Side-chain swaps in a nanobody against aldoketomutase

The target is aldoketomutase from a Rhodospirillaceae bacterium: MADGNGGMRIRHTMIRVSDLRRSIEFYTQLLGMDLMRTRENEARGERVAYVGYGNEYSNHALELVEMMVPPDEYVHGNTYGHVALLVPSVEEMSAELKKAGVEFVLEPHSPRPDNPNLIAFIRDPDGYEVELTERG

The starting binder is a nanobody: QVQLVESGGALVQPGGSLRLSCAASGFTVSTKSMRWYRQAPGKEREWVAGMIRIGGYLSYEDSVKGRFTISRDDARNTVYLQMNSLKPEDTAVYYCNVIIGENYWGQGTQVTVSS

Folding the sequences together gives this model.
Amino acid sequence: MADGNGGMRIRHTMIRVSDLRRSIEFYTQLLGMDLMRTRENEARGERVAYVGYGNEYSNHALELVEMMVPPDEYVHGNTYGHVALLVPSVEEMSAELKKAGVEFVLEPHSPRPDNPNLIAFIRDPDGYEVELTERG
Amino acid sequence: QVQLVESGGALVQPGGSLRLSCAASGFTVSTKSMRWYRQAPGKEREWVAGMIRIGGYLSYEDSVKGRFTISRDDARNTVYLQMNSLKPEDTAVYYCNVIIGENYWGQGTQVTVSS
Repeated sequence: MADGNGGMRIRHTMIRVSDLRRSIEFYTQLLGMDLMRTRENEARGERVAYVGYGNEYSNHALELVEMMVPPDEYVHGNTYGHVALLVPSVEEMSAELKKAGVEFVLEPHSPRPDNPNLIAFIRDPDGYEVELTERG
Repeated sequence: QVQLVESGGALVQPGGSLRLSCAASGFTVSTKSMRWYRQAPGKEREWVAGMIRIGGYLSYEDSVKGRFTISRDDARNTVYLQMNSLKPEDTAVYYCNVIIGENYWGQGTQVTVSS
């Protein structure tokens, strides 16, 4: 589908992960994403997976990158926040994620008194925050 | 060893119905998100329907909503795609999919909708 911006869109947001298979399981099994493709970049020493909802050609992907030679630790800093996912029900999904042992930064709640939709914040296996949002 | 075997593809007339089956082995279907994809001649494989492990949510590509239903039979370790009101544009090879660290696909089953 063409849009008013000449077909421009955000294709990927990349994050580095310490264990690619673990991260793939988190995003695909717990958050319901597709595994769109994988690749290795020998020149950069990377193993890469693209996850998201639907096909990569028309949908935003989270690019998961595992370094073949990892650093001693990853330093997240204090500048990047999170990605947000639209889910069918924040309350129901959060209940199931709690059963699966997922860490919550913020439990399901309404972000404003006049917003009937709930949000929640969870952590992925490397500590990246993920926001769950819904449309009422 | 993970295996997916699709069946039930056929030649049908527009407006007809089919039920596709995906028999799984090497894992339990109720513990994984399960998906159907399709690939028409000369096109990329595209997502059709999904059953997400967490919460059991069902989701469908817009063009099949209301016509296709994904379901599963845990006793038979099998996932189904009920396809109603079939259209010529539904003609494709249909694939079952599971992600266990990587994508696993079946061999596909051909659905042809033509008069």

The site centers on a target helix carrying Thr28, Gln29 and Leu30, the loop at Gly32 and Met33, and the strand at Asp34 and Leu35. Beside them, Pro88 and a helix bearing Glu92 and Glu96 form a second patch. Every structure and binding effect described here is computed, not measured. Numbering runs sequentially along each chain and follows no antibody scheme.

The nanobody starts with all three binding loops on this surface. In CDR1, Ser33 hydrogen-bonds to target Gln29 and Arg35 pairs with target Asp34. In CDR2, Ile52 rests on target Gly32, Ile54 lies against target Leu30 and Glu96, and Tyr57 reaches the second patch. In CDR3, Ile99 and Asn103 both meet target Leu35. Each trial alters the working design, meaning the best binder so far, and is judged against it.

Trial 1. The sequence containing Ser33→Leu is predicted to bind more loosely. Serine makes a backbone hydrogen bond to target Gln29, whereas the leucine variant cannot be placed reliably. With the main chain so near the target helix, there may be no room for a bulky side chain. Serine stays.

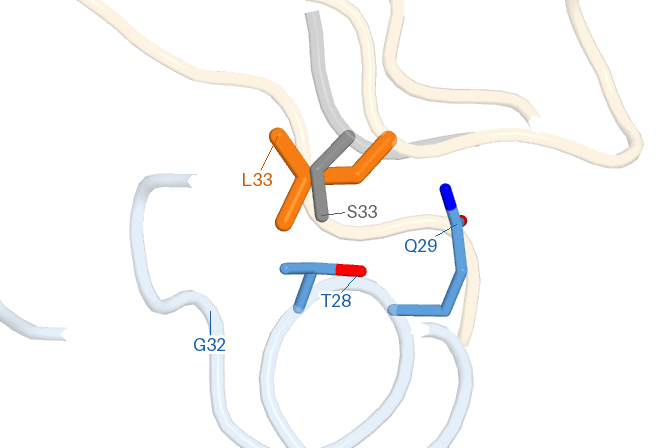
Ser33→Leu is shown with the old side chain in gray, the new one in orange, and target Thr28, Gln29 and Gly32 in blue. Throughout, dashed lines are the polar contacts of just the one model drawn; the text goes by what most predictions agree on, which may be fewer bonds.

Trial 2. After Ile52→Glu, the binder is expected to bind more loosely. Isoleucine covers target Gly32, and the variant has no dependable modelled position. Glycine offers a carboxylate no charged partner, so glutamate would plausibly shed water for little return. The swap is dropped.

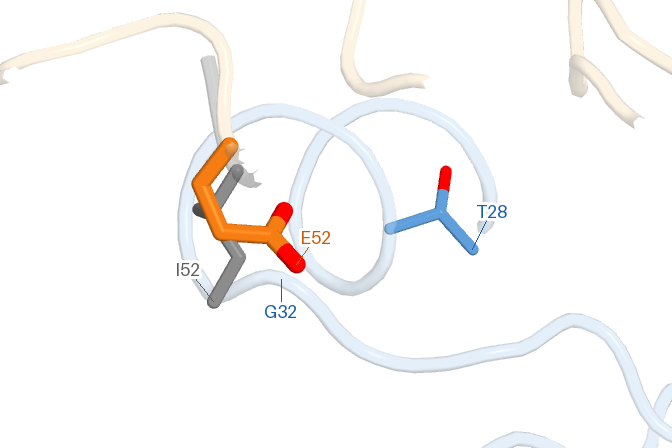
Ile52→Glu is overlaid on the earlier pose beside target Thr28 and Gly32.

Trial 3. Predicted binding with Thr31→Tyr + Arg35→Phe worsens. Binder Thr31 only grazes target Gln29, but Arg35 forms a salt bridge with target Asp34 and hydrogen-bonds to the backbone of target Gly32 and Met33. Phenylalanine can do neither, making it the likelier cause, although the swaps come together and the new complex is uncertain. Neither is kept.

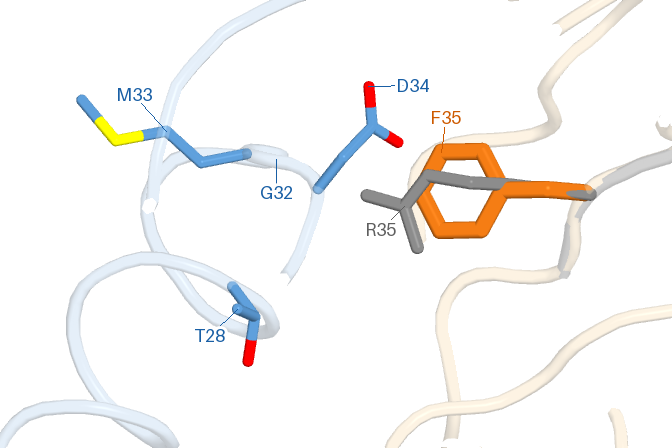
Arg35→Phe is overlaid on the earlier pose near target Gly32, Met33 and Asp34.

Trial 4. Here Ile52→Met + Tyr57→Trp raises predicted binding greatly. Methionine covers target Gly32 as isoleucine did. At binder position 57, tyrosine lay against target Pro88 and hydrogen-bonded to Glu92; tryptophan gives up that bond but spreads across target Pro88, Glu92 and Met93. Its larger ring probably suits the nonpolar proline and methionine surfaces, though neither swap is tested alone.

The binder's framework also joins in: Glu46 hydrogen-bonds to the target's own Tyr57, while Trp47 meets target Gly54 and makes a backbone hydrogen bond to target Asn55. Both swaps enter the working design.

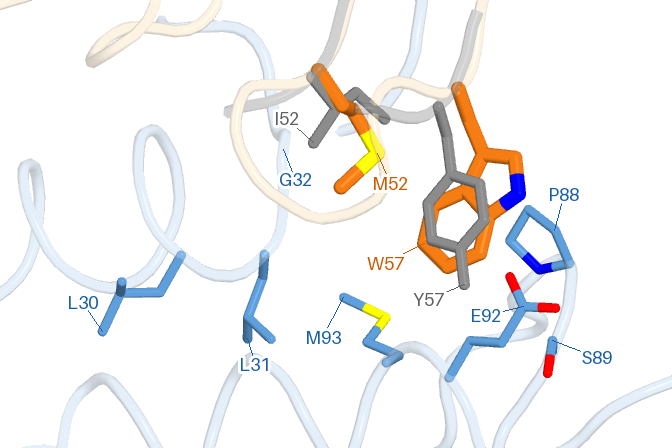
Ile52→Met + Tyr57→Trp is shown with target Gly32, Pro88, Glu92 and Met93.

Trial 5. The sequence containing Gly101→Ala binds more loosely in the prediction. This CDR3 residue keeps its backbone hydrogen bond to target Glu25 and adds contact with target Arg21, so the contacts do not explain the loss. The loop may need a backbone shape that glycine adopts more easily. Glycine stays.

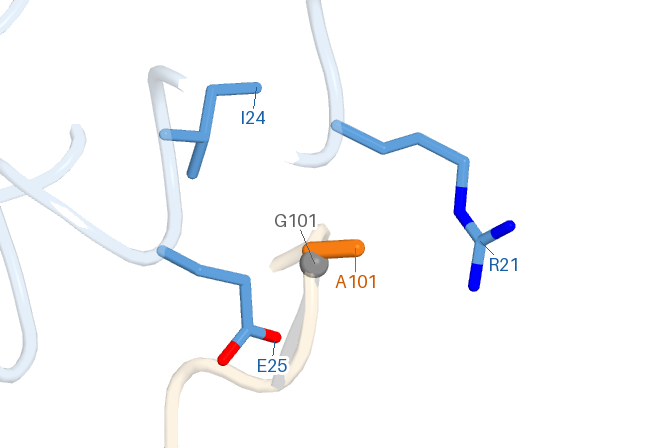
Gly101→Ala is shown beside target Arg21, Ile24 and Glu25.

Trial 6. After Lys32→Arg + Trp57→Lys, the binder is expected to bind far more loosely. Binder Lys32 only brushes target Gln29, while Trp57 covers the patch around target Pro88. No trustworthy complex emerges, but replacing a broad ring with a thin, charged chain seems the more damaging change. Both are discarded.

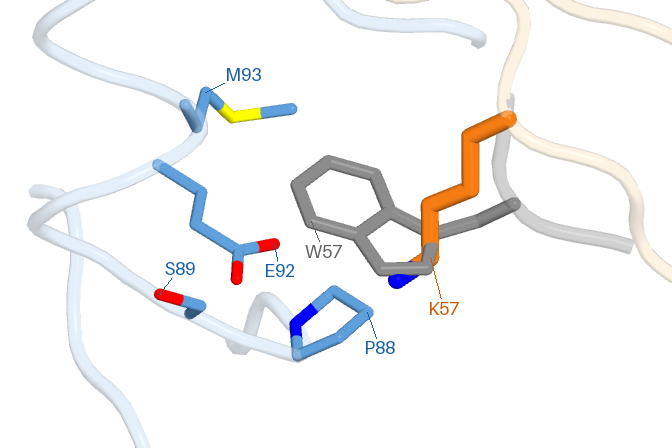
Trp57→Lys is shown with target Pro88, Ser89, Glu92 and Met93.

Trial 7. Computed binding with Ile99→Val improves. Valine, one carbon smaller, preserves this CDR3 position's contacts with target Thr28 and Leu35 and its backbone hydrogen bond to Gln29, but no longer touches target Asp34. Drawing a nonpolar group back from that aspartate may ease crowding around its salt bridge with binder Arg35. Val99 joins the working design.

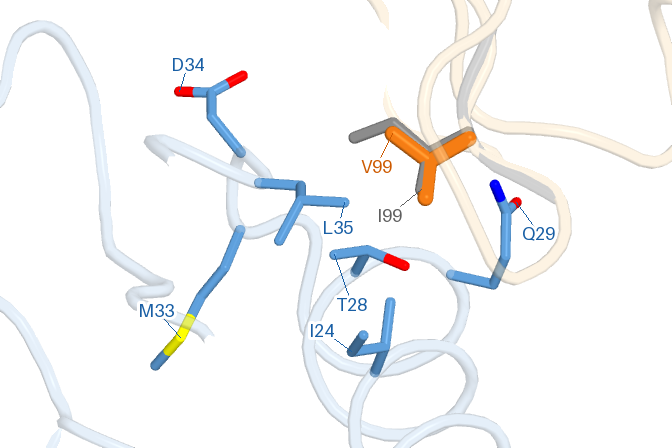
Ile99→Val is shown among target Thr28, Gln29, Asp34 and Leu35.

Trial 8. Here Asn103→Asp lowers predicted binding sharply. Asparagine lies against target Leu35 and hydrogen-bonds to its backbone; the variant finds no convincing placement. Aspartate has nearly the same shape, but its side chain is charged and cannot donate a hydrogen bond, which may be what the target strand needs. Asparagine stays.

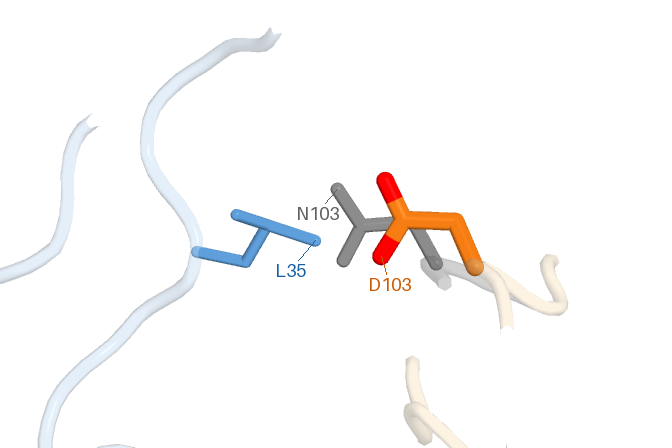
Asn103→Asp is overlaid on the earlier pose next to target Leu35.

Trial 9. Modelled binding with Trp57→His + Glu102→Leu worsens greatly. Binder Glu102, in CDR3, only skims target Arg21 and Leu35, so suspicion falls on histidine, which is smaller and more polar than the tryptophan covering target Pro88 and Met93. The variant's arrangement is too uncertain to confirm this, and both swaps are dropped.

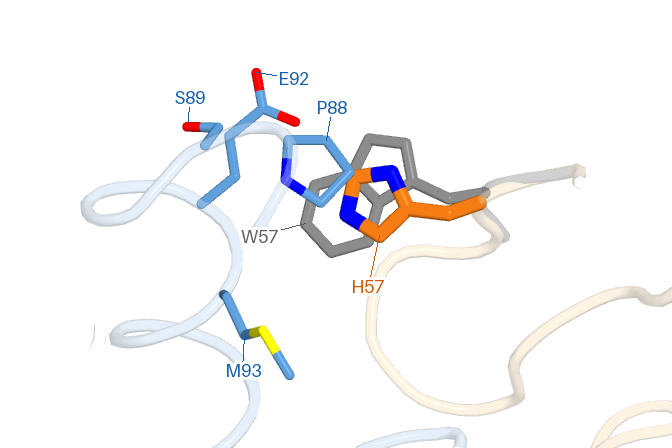
Trp57→His is overlaid on the earlier pose with target Pro88, Ser89, Glu92 and Met93.

Trial 10. The sequence containing Lys32→Ser + Arg53→Ser is predicted to bind more loosely. Binder Lys32 now rests against target Gln29, which serine hardly reaches. In CDR2, Ser53 trades arginine's faint contact with target Gln29 and Leu30 for a hydrogen bond to the Gln29 backbone, and binder Ser33 gains one too. However, the framework loses its hydrogen bonds to target Tyr57 and Asn55. The losses apparently outweigh the local gains, and the pair is set aside.

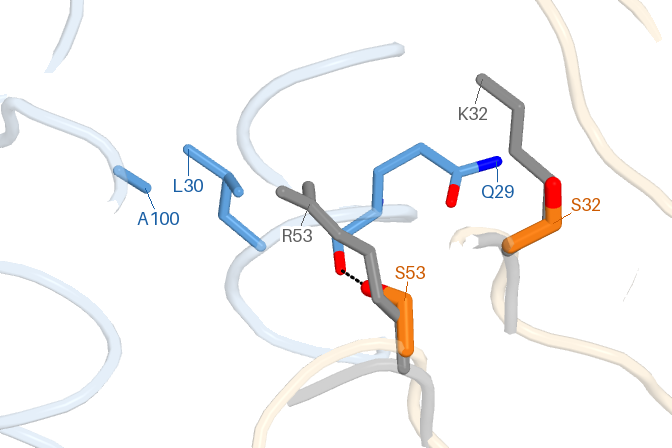
Lys32→Ser + Arg53→Ser is shown with target Gln29, Leu30 and Ala100.

Trial 11. After Arg35→Met + Asn103→Asp, the binder is expected to bind far more loosely. Methionine cannot replace the salt bridge to target Asp34, and aspartate again removes the amide facing target Leu35. No reliable complex results. Since Asn103→Asp is very costly alone, methionine's share is unknown. Neither is kept.

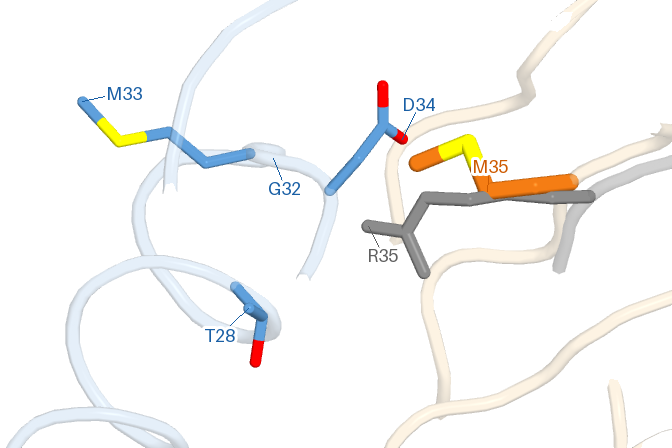
Arg35→Met is shown near target Thr28, Gly32, Met33 and Asp34.

Trial 12. Here Asn103→Gln lowers computed binding. Glutamine still touches target Leu35 and bonds to its backbone, so the contacts offer no explanation. The longer, more flexible chain may simply be harder to hold in place. The working design keeps asparagine.

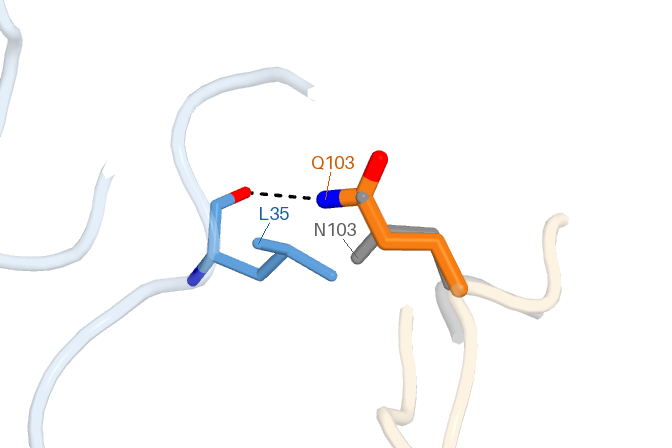
Asn103→Gln is shown against target Leu35.

Trial 13. Predicted binding with Lys32→Leu + Ser33→Gly improves. Leucine lies against target Gln29 as lysine did, while glycine gives up serine's backbone hydrogen bond to that residue and makes no lasting contact. The gain is not evident from these contacts. Leucine may supply the packing without a charge to bury, or glycine may let CDR1 settle more comfortably. Both are carried forward.

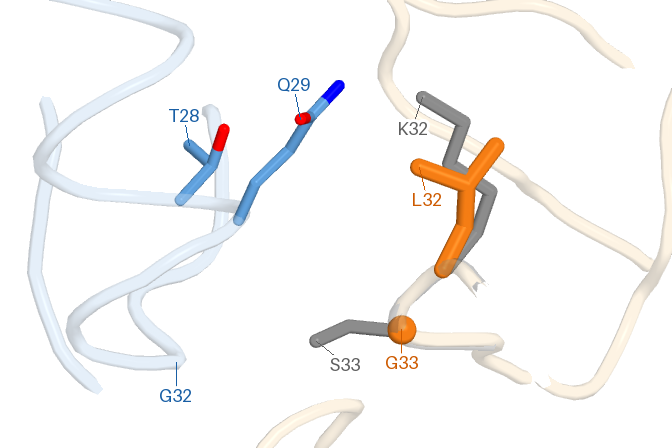
Lys32→Leu + Ser33→Gly is shown with target Thr28, Gln29 and Gly32.

Trial 14. The sequence containing Trp57→Met + Gly101→His is modelled as binding far more loosely. Tryptophan spans target Pro88, Ser89, Glu92 and Met93, but methionine reaches only Met93. Histidine presses on target Arg21, which glycine only brushed. Elsewhere, binder Ile100 loses a backbone hydrogen bond to that arginine, and binder Arg35 gains one to the backbone of target Thr28. Either swap could contribute to the drop, and neither is kept.

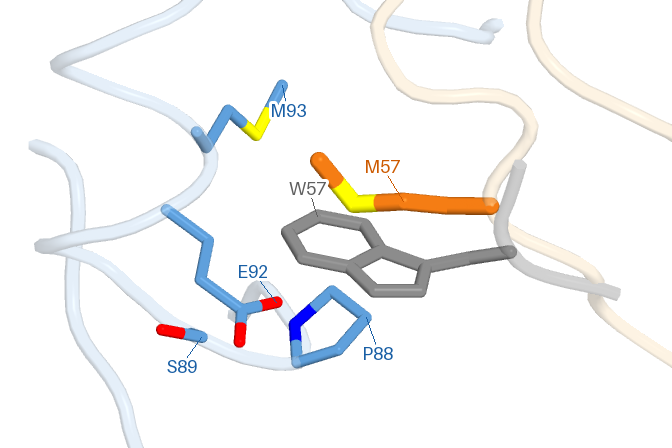
Trp57→Met is shown with target Pro88, Ser89, Glu92 and Met93.

Trial 15. After Tyr104→Phe, the binder is expected to bind about as before. Neither ring at this CDR3 position stays in contact with the target, so the hydroxyl probably matters little to the interface. The working design retains tyrosine.

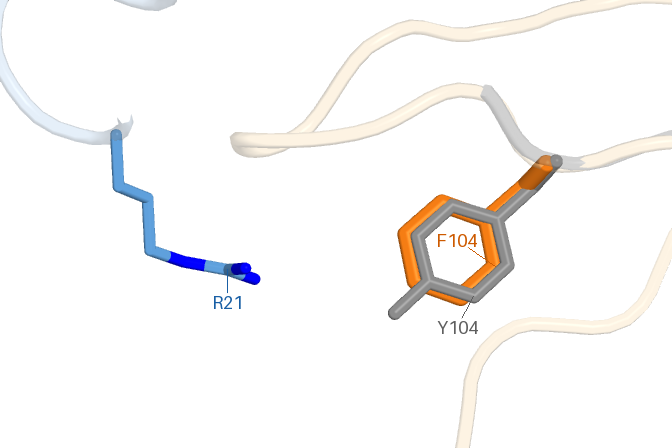
Tyr104→Phe is shown with target Arg21.

Trial 16. Here Arg35→Glu lowers predicted binding steeply. Arginine pairs with target Asp34 and bonds to the backbone of target Met33, whereas the variant cannot be positioned with confidence. Reversing the charge probably turns attraction into repulsion, and this lone swap supports the suspicion raised in trial 3. Arginine stays.

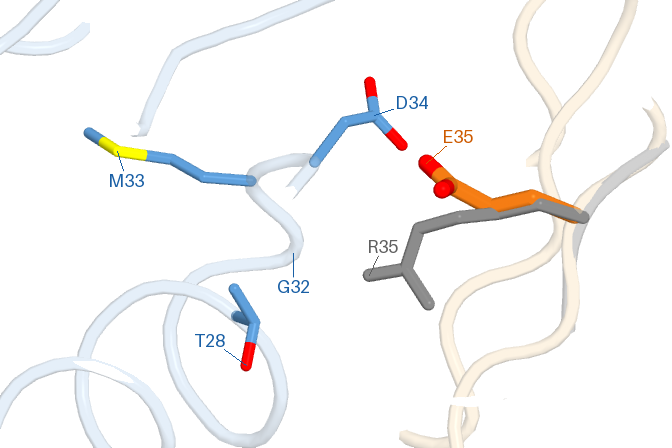
Arg35→Glu is overlaid on the earlier pose near target Gly32, Met33 and Asp34.

Trial 17. Computed binding with Gly101→Ala + Asn103→His worsens greatly. Alanine meets target Arg21 and Glu25, and histidine keeps asparagine's contacts with target Leu35. Binder Gly33 and Arg35 gain hydrogen bonds to target Gln29 and Thr28 respectively, and binder Glu102 forms a salt bridge with target Arg21. Yet binder Trp57 loses target Ser89, and Ile100 again loses its bond to target Arg21. The contacts alone do not explain so large a drop, which may reflect strain in CDR3. Both swaps are discarded.

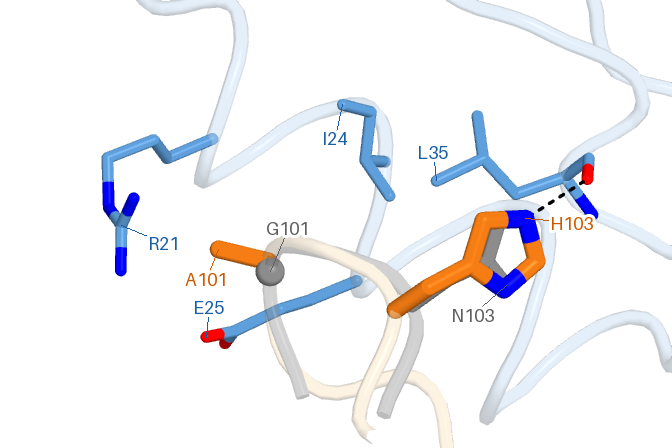
Gly101→Ala + Asn103→His is shown with target Arg21, Ile24, Glu25 and Leu35.

The best design overall carries Lys32→Leu + Ser33→Gly + Ile52→Met + Tyr57→Trp + Ile99→Val. It is predicted to bind far better than the start, with moderate confidence in the modelled interface.

Its sequence is: QVQLVESGGALVQPGGSLRLSCAASGFTVSTLGMRWYRQAPGKEREWVAGMMRIGGWLSYEDSVKGRFTISRDDARNTVYLQMNSLKPEDTAVYYCNVVIGENYWGQGTQVTVSS

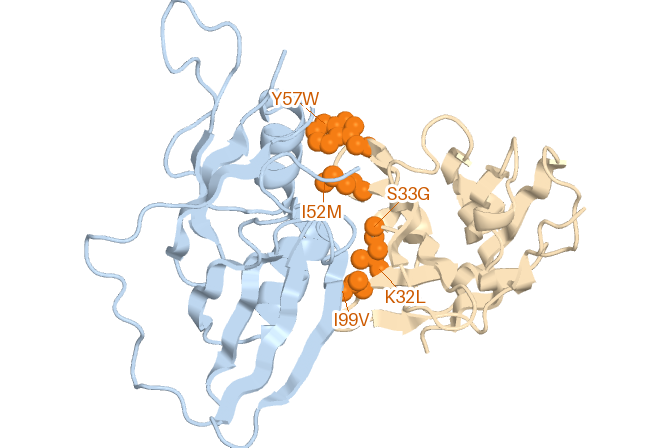
The final complex shows the target in pale blue and the binder in pale orange, with side chains that differ from the start as orange spheres.

Against this target, the predictions favor precise polar partners along the strand: a positive arginine at binder position 35 for target Asp34, and a short, neutral asparagine at 103 for the backbone of target Leu35. In CDR2 they favor a broad tryptophan at 57 over target Pro88, Ser89, Glu92 and Met93, together with a nonpolar residue at 52 over target Gly32. Around target Thr28 and Gln29 they prefer a compact valine at binder position 99, and leucine at 32 paired with glycine at 33. Binder Glu46, Trp47, Ile54 and Ile100 complete the interface, though no trial varies them.

The predictions argue against acidic side chains at binder positions 35, 52 and 103, bulk at 33, a longer side chain at 103, and replacing glycine at 101. Every variant that gives up Trp57 also fares far worse, though always alongside another swap. Extra contacts alone are a poor guide, since several variants gain them while predicted binding falls.